# Reading a Minibinder Interface on a DinB Family Protein

The target is a DinB family protein from a Gemmatimonadaceae bacterium.

Target sequence: MRQRLTELLEYMDAARERLLATVAPANATIAGIQPRDGQWSVLQNLAHLAIVEQGVARVVARSVEWAKTHGIGPEESDTSILSTLDAYSMEAATRKMVAPAIVTPSGEATLDELLASLASSRTALRAAYEAGDGLDLCAVKRQHLSLGELNLYQWGLFVAQHELRHRKQIERTMKDVTERCVECAPIV

Starting binder: MSFFSSDLTEFDAVLIAYLEFMDIHWDEFFEEIYDNGGYTPEEARKVIERFMKSFRKYLKEYLGR

Computed backbone of the complex, before any changes:
Amino acid sequence: MRQRLTELLEYMDAARERLLATVAPANATIAGIQPRDGQWSVLQNLAHLAIVEQGVARVVARSVEWAKTHGIGPEESDTSILSTLDAYSMEAATRKMVAPAIVTPSGEATLDELLASLASSRTALRAAYEAGDGLDLCAVKRQHLSLGELNLYQWGLFVAQHELRHRKQIERTMKDVTERCVECAPIV
Amino acid sequence: MSFFSSDLTEFDAVLIAYLEFMDIHWDEFFEEIYDNGGYTPEEARKVIERFMKSFRKYLKEYLGR
Repeated sequence: MRQRLTELLEYMDAARERLLATVAPANATIAGIQPRDGQWSVLQNLAHLAIVEQGVARVVARSVEWAKTHGIGPEESDTSILSTLDAYSMEAATRKMVAPAIVTPSGEATLDELLASLASSRTALRAAYEAGDGLDLCAVKRQHLSLGELNLYQWGLFVAQHELRHRKQIERTMKDVTERCVECAPIV
Repeated sequence: MSFFSSDLTEFDAVLIAYLEFMDIHWDEFFEEIYDNGGYTPEEARKVIERFMKSFRKYLKEYLGR
């Protein structure tokens, strides 16, 4: 596997390890509870991440298939791609929008089911990138909702960084819920 | 992990709809731009502009305006 793709997949795996470590203390009681600030529960965050990763896996898979038939040349650089997706302010990209209930992640799936969904979406995303091994993925660009045109390495960086942002939200949610949950009170 | 503020929940709600819209309209916007000689920077920009306009119209109808 070429160096840049190895680097990308390792970055995604490191993000996933951090996410799973953050979720590990959760149980069925904690995972389903929404925090006081009206943000998503642990389950809602995980469901959202799985759906987004699966959606990006489709974008990457279709884009790699396109590249194989449209003269996209071989990858010839091994320089790091980790810094190529600069921080963007969401204020510069989009207005604040209120989501209807049908785009809000359902909280009906269990924690174990959502962890399995995340494993499945990661398998799909990895397979999509592996099908593109050896191609100049920097030359293949697709419009992102708020970040402009991203090359295929940058789409994977987005998945990992979006996942780490939701890891922080999960961490905050778990802290809020455990401070309020009688069942989670310390046993002295 | 500096790309996004943890407080941008409206972006998250729309992101799923966007990825679905890309998938549904893939052949119209992403194959055409690269297959039919629309690969100049100007032509690519025009197709992307039409795609984003179509998505914003879809999103308004989907969200109940």

Every structure and every outcome below is computed; none has been measured in the laboratory.

## Along helix 1

Step 1 makes the substitutions L8E/I16P in the binder's first helix. The pair is favored by the calculation, plainly so, and becomes the best design so far. L8 packs against the target's M90, whereas E8 lies loosely near target K96, where opposite charges may help. P16 keeps I16's contacts with target H48 and I51. The binder also shifts slightly, bringing A13 against target V103 while Y62 leaves I102. The contacts don't show which substitution matters more.

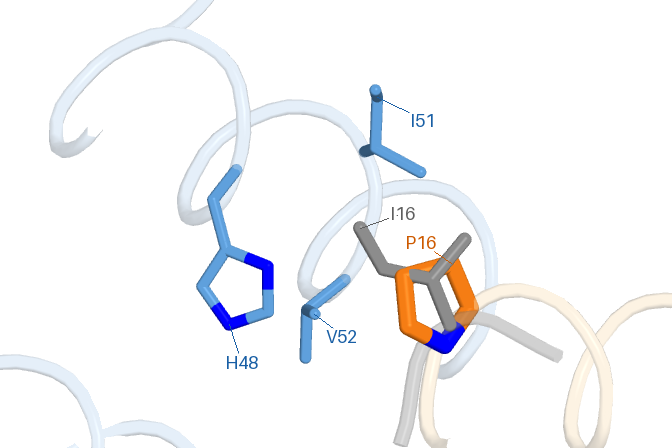
Close-up of I16P beside target residues H48, I51 and V52, with the old side chain in gray, the new one in orange and the target in blue. The close-ups each come from a single predicted structure, whose polar contacts are dashed; the text goes by what most predictions agree on, which may be fewer bonds.

Step 2 tests Y18S/D23W, further along the same helix. Predicted affinity decreases sharply, and the best design so far stays as it was. The Y18 side chain hydrogen-bonds to the backbone of target Q143 and packs on Q143, H144 and L145; D23 forms salt bridges with target R58 and R62. Neither replacement is placed reliably. Tryptophan has no negative charge to offer the two arginines, a likely part of the loss.

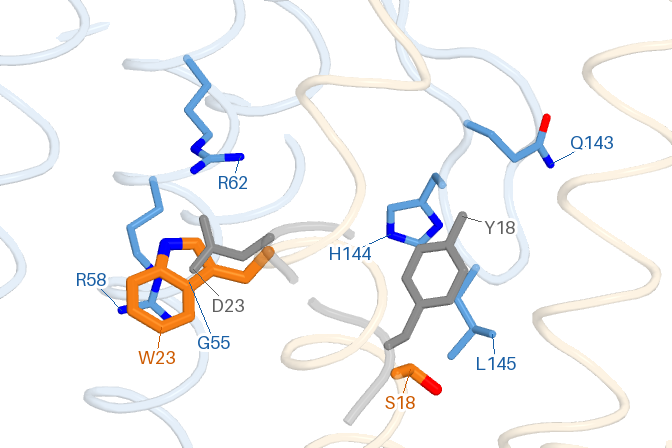
D23W and Y18S laid onto the earlier design's pose, near target residues G55, R58, R62, Q143, H144 and L145.

Step 3 changes E8R/F11V. It falls far behind in the prediction and is not carried forward. E8 sits near target K96, and F11 fills a patch made by target H144, L145, S146 and F158. The model gives no dependable position for either new residue. Arginine would bring positive charge towards a positive lysine, and valine is much smaller than phenylalanine; either could plausibly hurt.

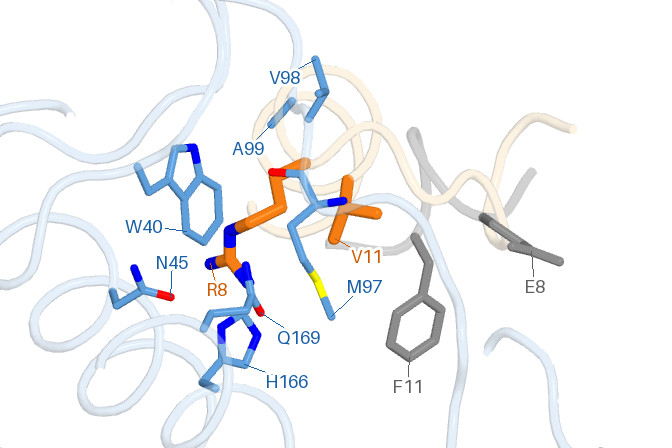
F11V and E8R laid onto the earlier design's pose, with target residues W40, N45, M97, V98, A99, H166 and Q169.

Step 4 pairs D23Q with N36L, the latter in the loop between the helices. The calculation strongly disfavors it, so the best design so far is unchanged. Q23 loses the salt bridges to target R58 and R62 and packs on I51 instead, in a different overall pose. Residue 36 has no steady target contact before or after. The contacts therefore point towards the lost charge at 23, though the pair doesn't prove it.

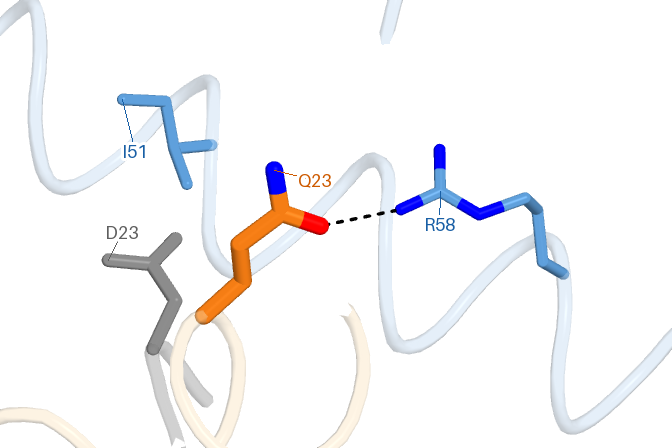
D23Q with the old binder laid onto the new pose, near target residues I51 and R58.

Step 5 is L15Y/N36S. The two together are predicted to destabilize the complex badly, and the design is set aside. L15 packs against target V52, L145, F158 and H162, a largely nonpolar setting. Y15 has no reliable placement there; its greater bulk and added hydroxyl may suit the site poorly. N36 makes no steady contact to lose, and S36 is not confidently placed either.

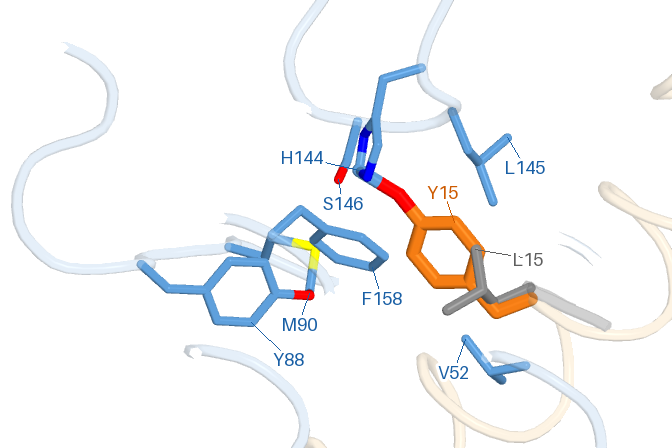
Close-up of L15Y with target residues V52, Y88, M90, H144, L145, S146 and F158.

## The connecting loop, helix 2 and the start of helix 1

Step 6 combines E31R in the loop with F55E in helix 2. Predicted affinity is far lower, and the earlier best stands. E31 only grazes target W66 and H70, while F55 packs on target L145. Both replacements lack a trustworthy position. Putting a charged side chain where a phenylalanine meets a leucine is a probable cost, but the effects of the two substitutions can't be separated.

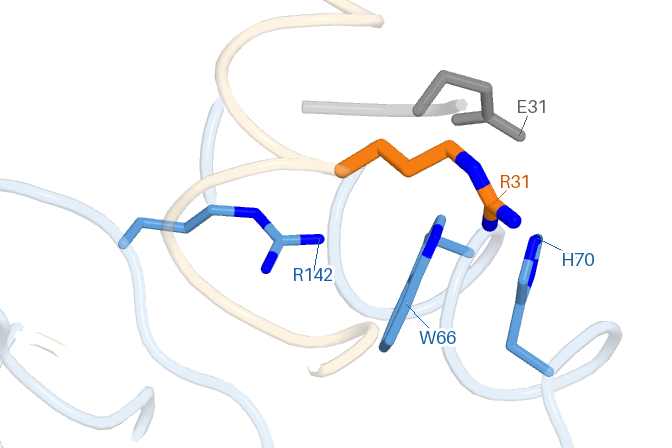
E31R laid onto the earlier design's pose, near target residues W66, H70 and R142.

Step 7 makes T9A/F51M. This pair comes out plainly ahead in the prediction and becomes the best design so far. T9 is only lightly in touch with target V98 and A99; A9 packs on M97, where losing a hydroxyl may suit the nonpolar surroundings. M51 gains just a light touch on target Q143. As the pose shifts, the backbones of F30 and E31 hydrogen-bond to target R142, while L19 leaves W155 and F30 no longer packs on R142.

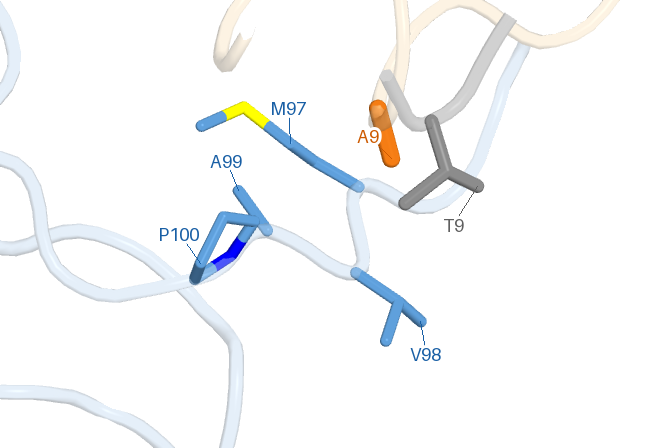
Close-up of T9A with target residues M97, V98, A99 and P100.

Step 8 replaces two aromatics, F11Y/W26F. The complex is predicted to be less stable, and the best design so far is kept. Y11 leaves target H144, L145, S146 and F158 for R95 and M97. F26 holds on to R62 and R142 but loses V59, consistent with its smaller ring system. D27 gains a salt bridge with target R62 and F55 packs on L145, yet L15 loses L145 and the backbone bonds from F30 and E31 to R142 disappear.

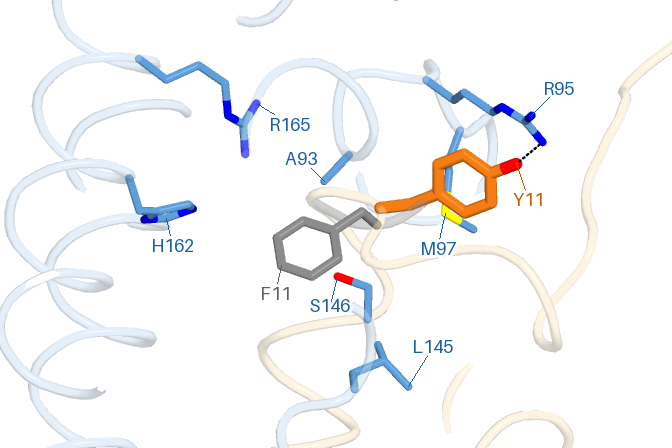
Close-up of F11Y with target residues A93, R95, M97, L145, S146, H162 and R165.

Step 9 alters the loop with E31D/I33K. Predicted affinity is lower, so neither substitution is retained. E31 packs on target W66 and its backbone hydrogen-bonds to W66 and R142; I33 also packs on W66. D31 and K33 make no steady contact. Exchanging a nonpolar side chain for a charged one beside tryptophan may contribute. New contacts from Y18 to Q143, L19 to W155 and D27 to R62 don't make up the difference.

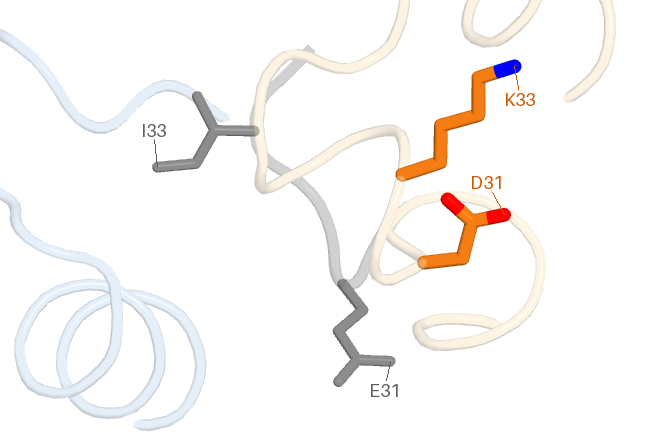
E31D and I33K with the old binder laid onto the new pose; no target residue is close enough to be drawn.

## The middle of helix 1

Step 10 makes M22I/I33L, exchanging nonpolar residues for others. It is heavily disfavored by the calculation, and the running best remains. M22 packs on target V59 and W155, and I33 on W66; both replacements lose steady contact as the pose shifts. V14 and L15 also leave target L145. Since the nonpolar character is kept, side-chain shape may matter, but the contacts can't say at which position.

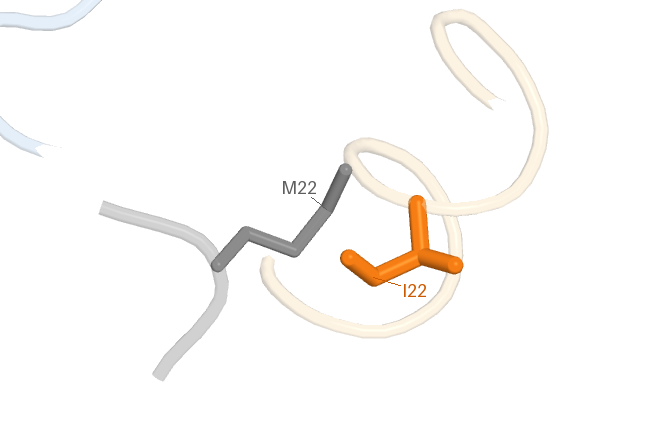
M22I with the old binder laid onto the new pose; no target residue is close enough to be drawn.

Step 11 introduces D12E/V14A. Together they are predicted to stabilize the complex, a plain gain, and form the new best design so far. E12 keeps D12's salt bridge with target R165 and hydrogen bond to H166, adds hydrogen bonds to H48 and H162, and packs on M97, though it gives up W40. Its longer side chain may help it reach these partners. A14 only brushes target L145, where V14 packs. Elsewhere, F55 gains L145, I33 packs on K141 and D35's backbone bonds to E149, while L15 loses L145.

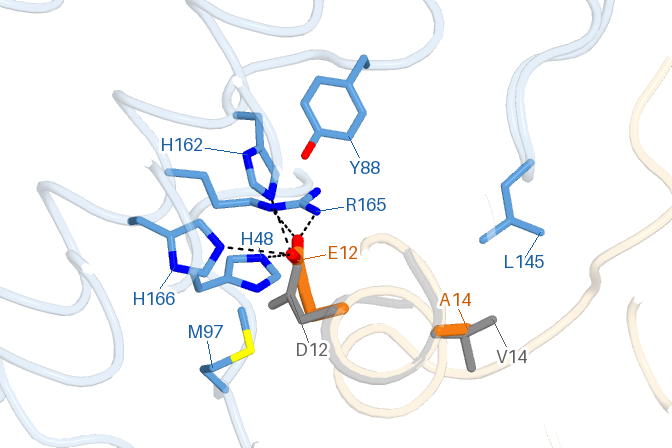
Close-up of D12E and V14A with target residues H48, Y88, M97, L145, H162, R165 and H166.

Step 12 joins M22L to A44K in helix 2. The prediction is essentially level, and the best design so far is not replaced. L22 has only light contact with target V59 and Q143, losing W155. K44, where alanine touches nothing, forms a salt bridge with target E149; this attraction may offset losses elsewhere. Those include W26's packing on R142 and A13's on P100, although Y34 gains K141 and R142.

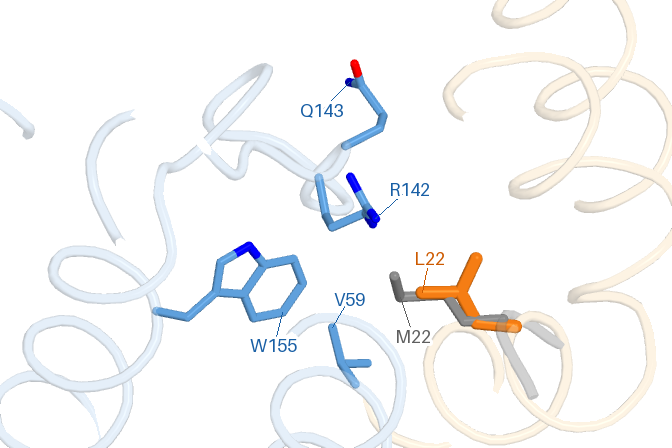
Close-up of M22L with target residues V59, R142, Q143 and W155.

Step 13 sets M22L beside W26F. This combination comes out behind in the prediction and is dropped. L22 still packs on target V59 but not W155. F26 keeps R62 and R142 and adds S63, yet loses V59. The smaller aromatic may cover less of the surface. L19 picks up W155 and D27 bonds to R62, while E31 loses its packing on W66.

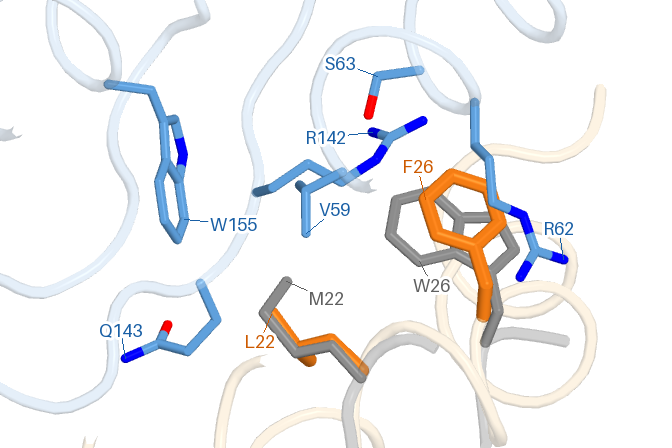
Close-up of W26F and M22L with target residues V59, R62, S63, R142, Q143 and W155.

Step 14 tries F11Y/M22L. Predicted affinity drops steeply, leaving the best design so far in place. Y11 retains target H144, L145 and S146, adds Y88 and a hydrogen bond to S146, but loses F158. L22 again touches V59 only lightly and misses W155. The added hydroxyl may fit the mostly nonpolar patch poorly despite its new bond; the contacts alone don't explain so large a fall.

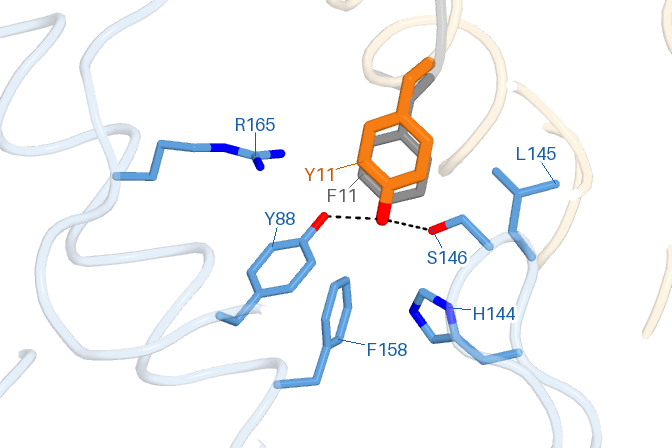
Close-up of F11Y with target residues Y88, H144, L145, S146, F158 and R165.

## Helix 1 with its partners in the loop and helix 2

Step 15 is A14P/P16A. It is strongly disfavored by the calculation and goes no further. P14 brushes target L145 much as A14 does, while A16 has only light contact with H48 and I51, where P16 packs. Alanine's smaller side chain may account for that thinning. F11 also loses L145, and I33 loses K141.

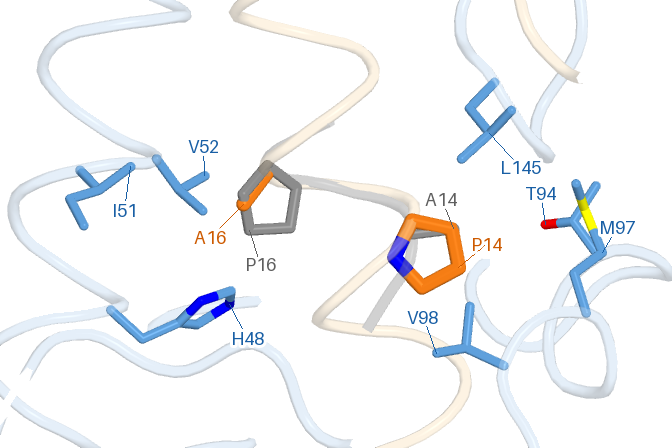
Close-up of P16A and A14P with target residues H48, I51, V52, T94, M97, V98 and L145.

Step 16 makes E8Q/M52Y. The complex is predicted to be much less stable, so the best design so far carries on. E8 now packs on target R95 and R165 and forms a salt bridge with R165; neutral Q8 cannot keep that bridge and makes no steady contact. M52's slight touch on L145 also vanishes with Y52. The pose shifts, and E31 leaves W66.

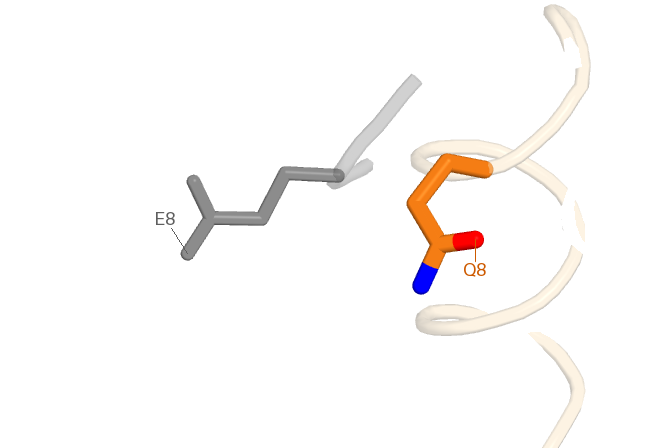
E8Q with the old binder laid onto the new pose; no target residue is close enough to be drawn.

Step 17 tests P16T/D35K. It lands far behind in the prediction and is rejected. P16 packs on target H48 and I51. D35 forms a salt bridge with K141, though its acid also lies near the like-charged E149. Neither new residue is placed dependably. Lysine at 35 would reverse the charge facing K141, a plausible source of trouble.

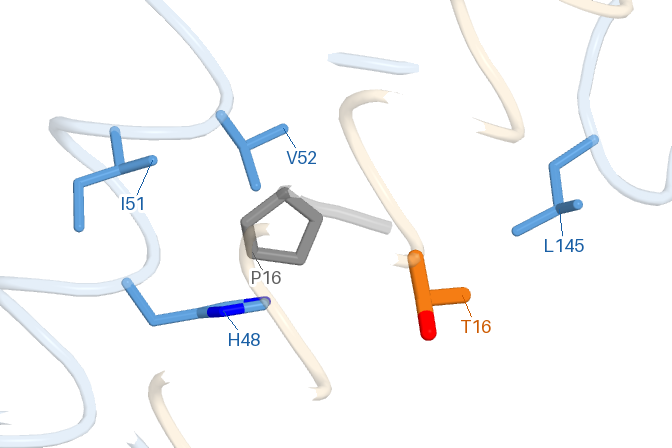
P16T laid onto the earlier design's pose, near target residues H48, I51, V52 and L145.

Step 18 combines A14V/F55H. Predicted affinity is much lower, and the best design so far holds. A14 lightly touches target L145, and F55 packs on it. Neither V14 nor H55 has a confident position. Histidine is more polar than phenylalanine, which may suit L145 less well, but the pair leaves the cause open.

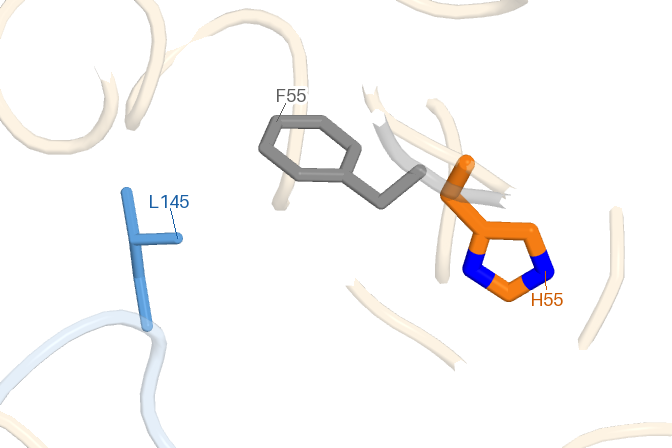
F55H laid onto the earlier design's pose, near target residue L145.

## The final design

The overall best is the design from step 11, carrying L8E/T9A/D12E/V14A/I16P/F51M. Its predicted affinity is far higher than the starting binder's.

Final binder: MSFFSSDEAEFEAALPAYLEFMDIHWDEFFEEIYDNGGYTPEEARKVIERMMKSFRKYLKEYLGR

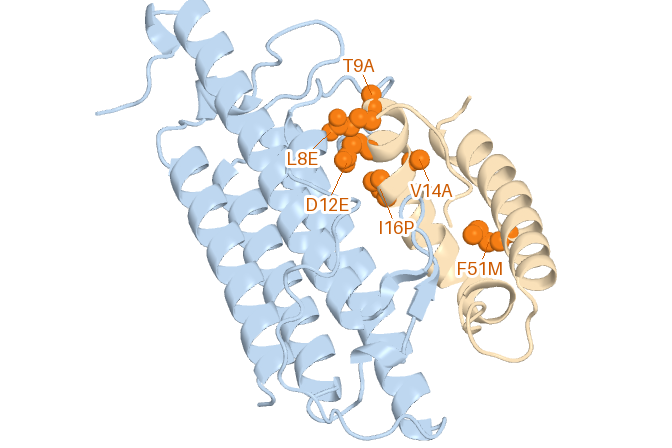
The whole final complex, with the target in pale blue, the binder in pale orange and the side chains that differ from the start as orange spheres.

## What this target wants from a binder

The predictions favor a first helix that alternates acids with nonpolar side chains. Acids suit positions 8, 12 and 23, facing target R165 and the R58/R62 pair. At 8, both arginine and glutamine fare badly, and at 23 so do tryptophan and glutamine, always alongside another change. Glutamate at 12 arrives with a gain shared with V14A.

Nonpolar bulk suits 11, 15 and 22, against target surfaces that include L145, F158, V59 and W155. Phenylalanine at 11 is the safer choice over valine or tyrosine, and methionine at 22 over isoleucine. Leucine at 22 ranges from level to far behind, depending on its companion. Proline at 16 is favored over threonine or alanine in the pairs tried, and tryptophan at 26 over phenylalanine.

Y18 and F55 look worth keeping, as do E31, I33 and D35 in the loop, though none was tested alone. What to avoid is mainly lost or reversed charge near the arginines and K141, and polar or charged replacements in the nonpolar patches. A single new hydrogen bond or salt bridge does not ensure a better prediction.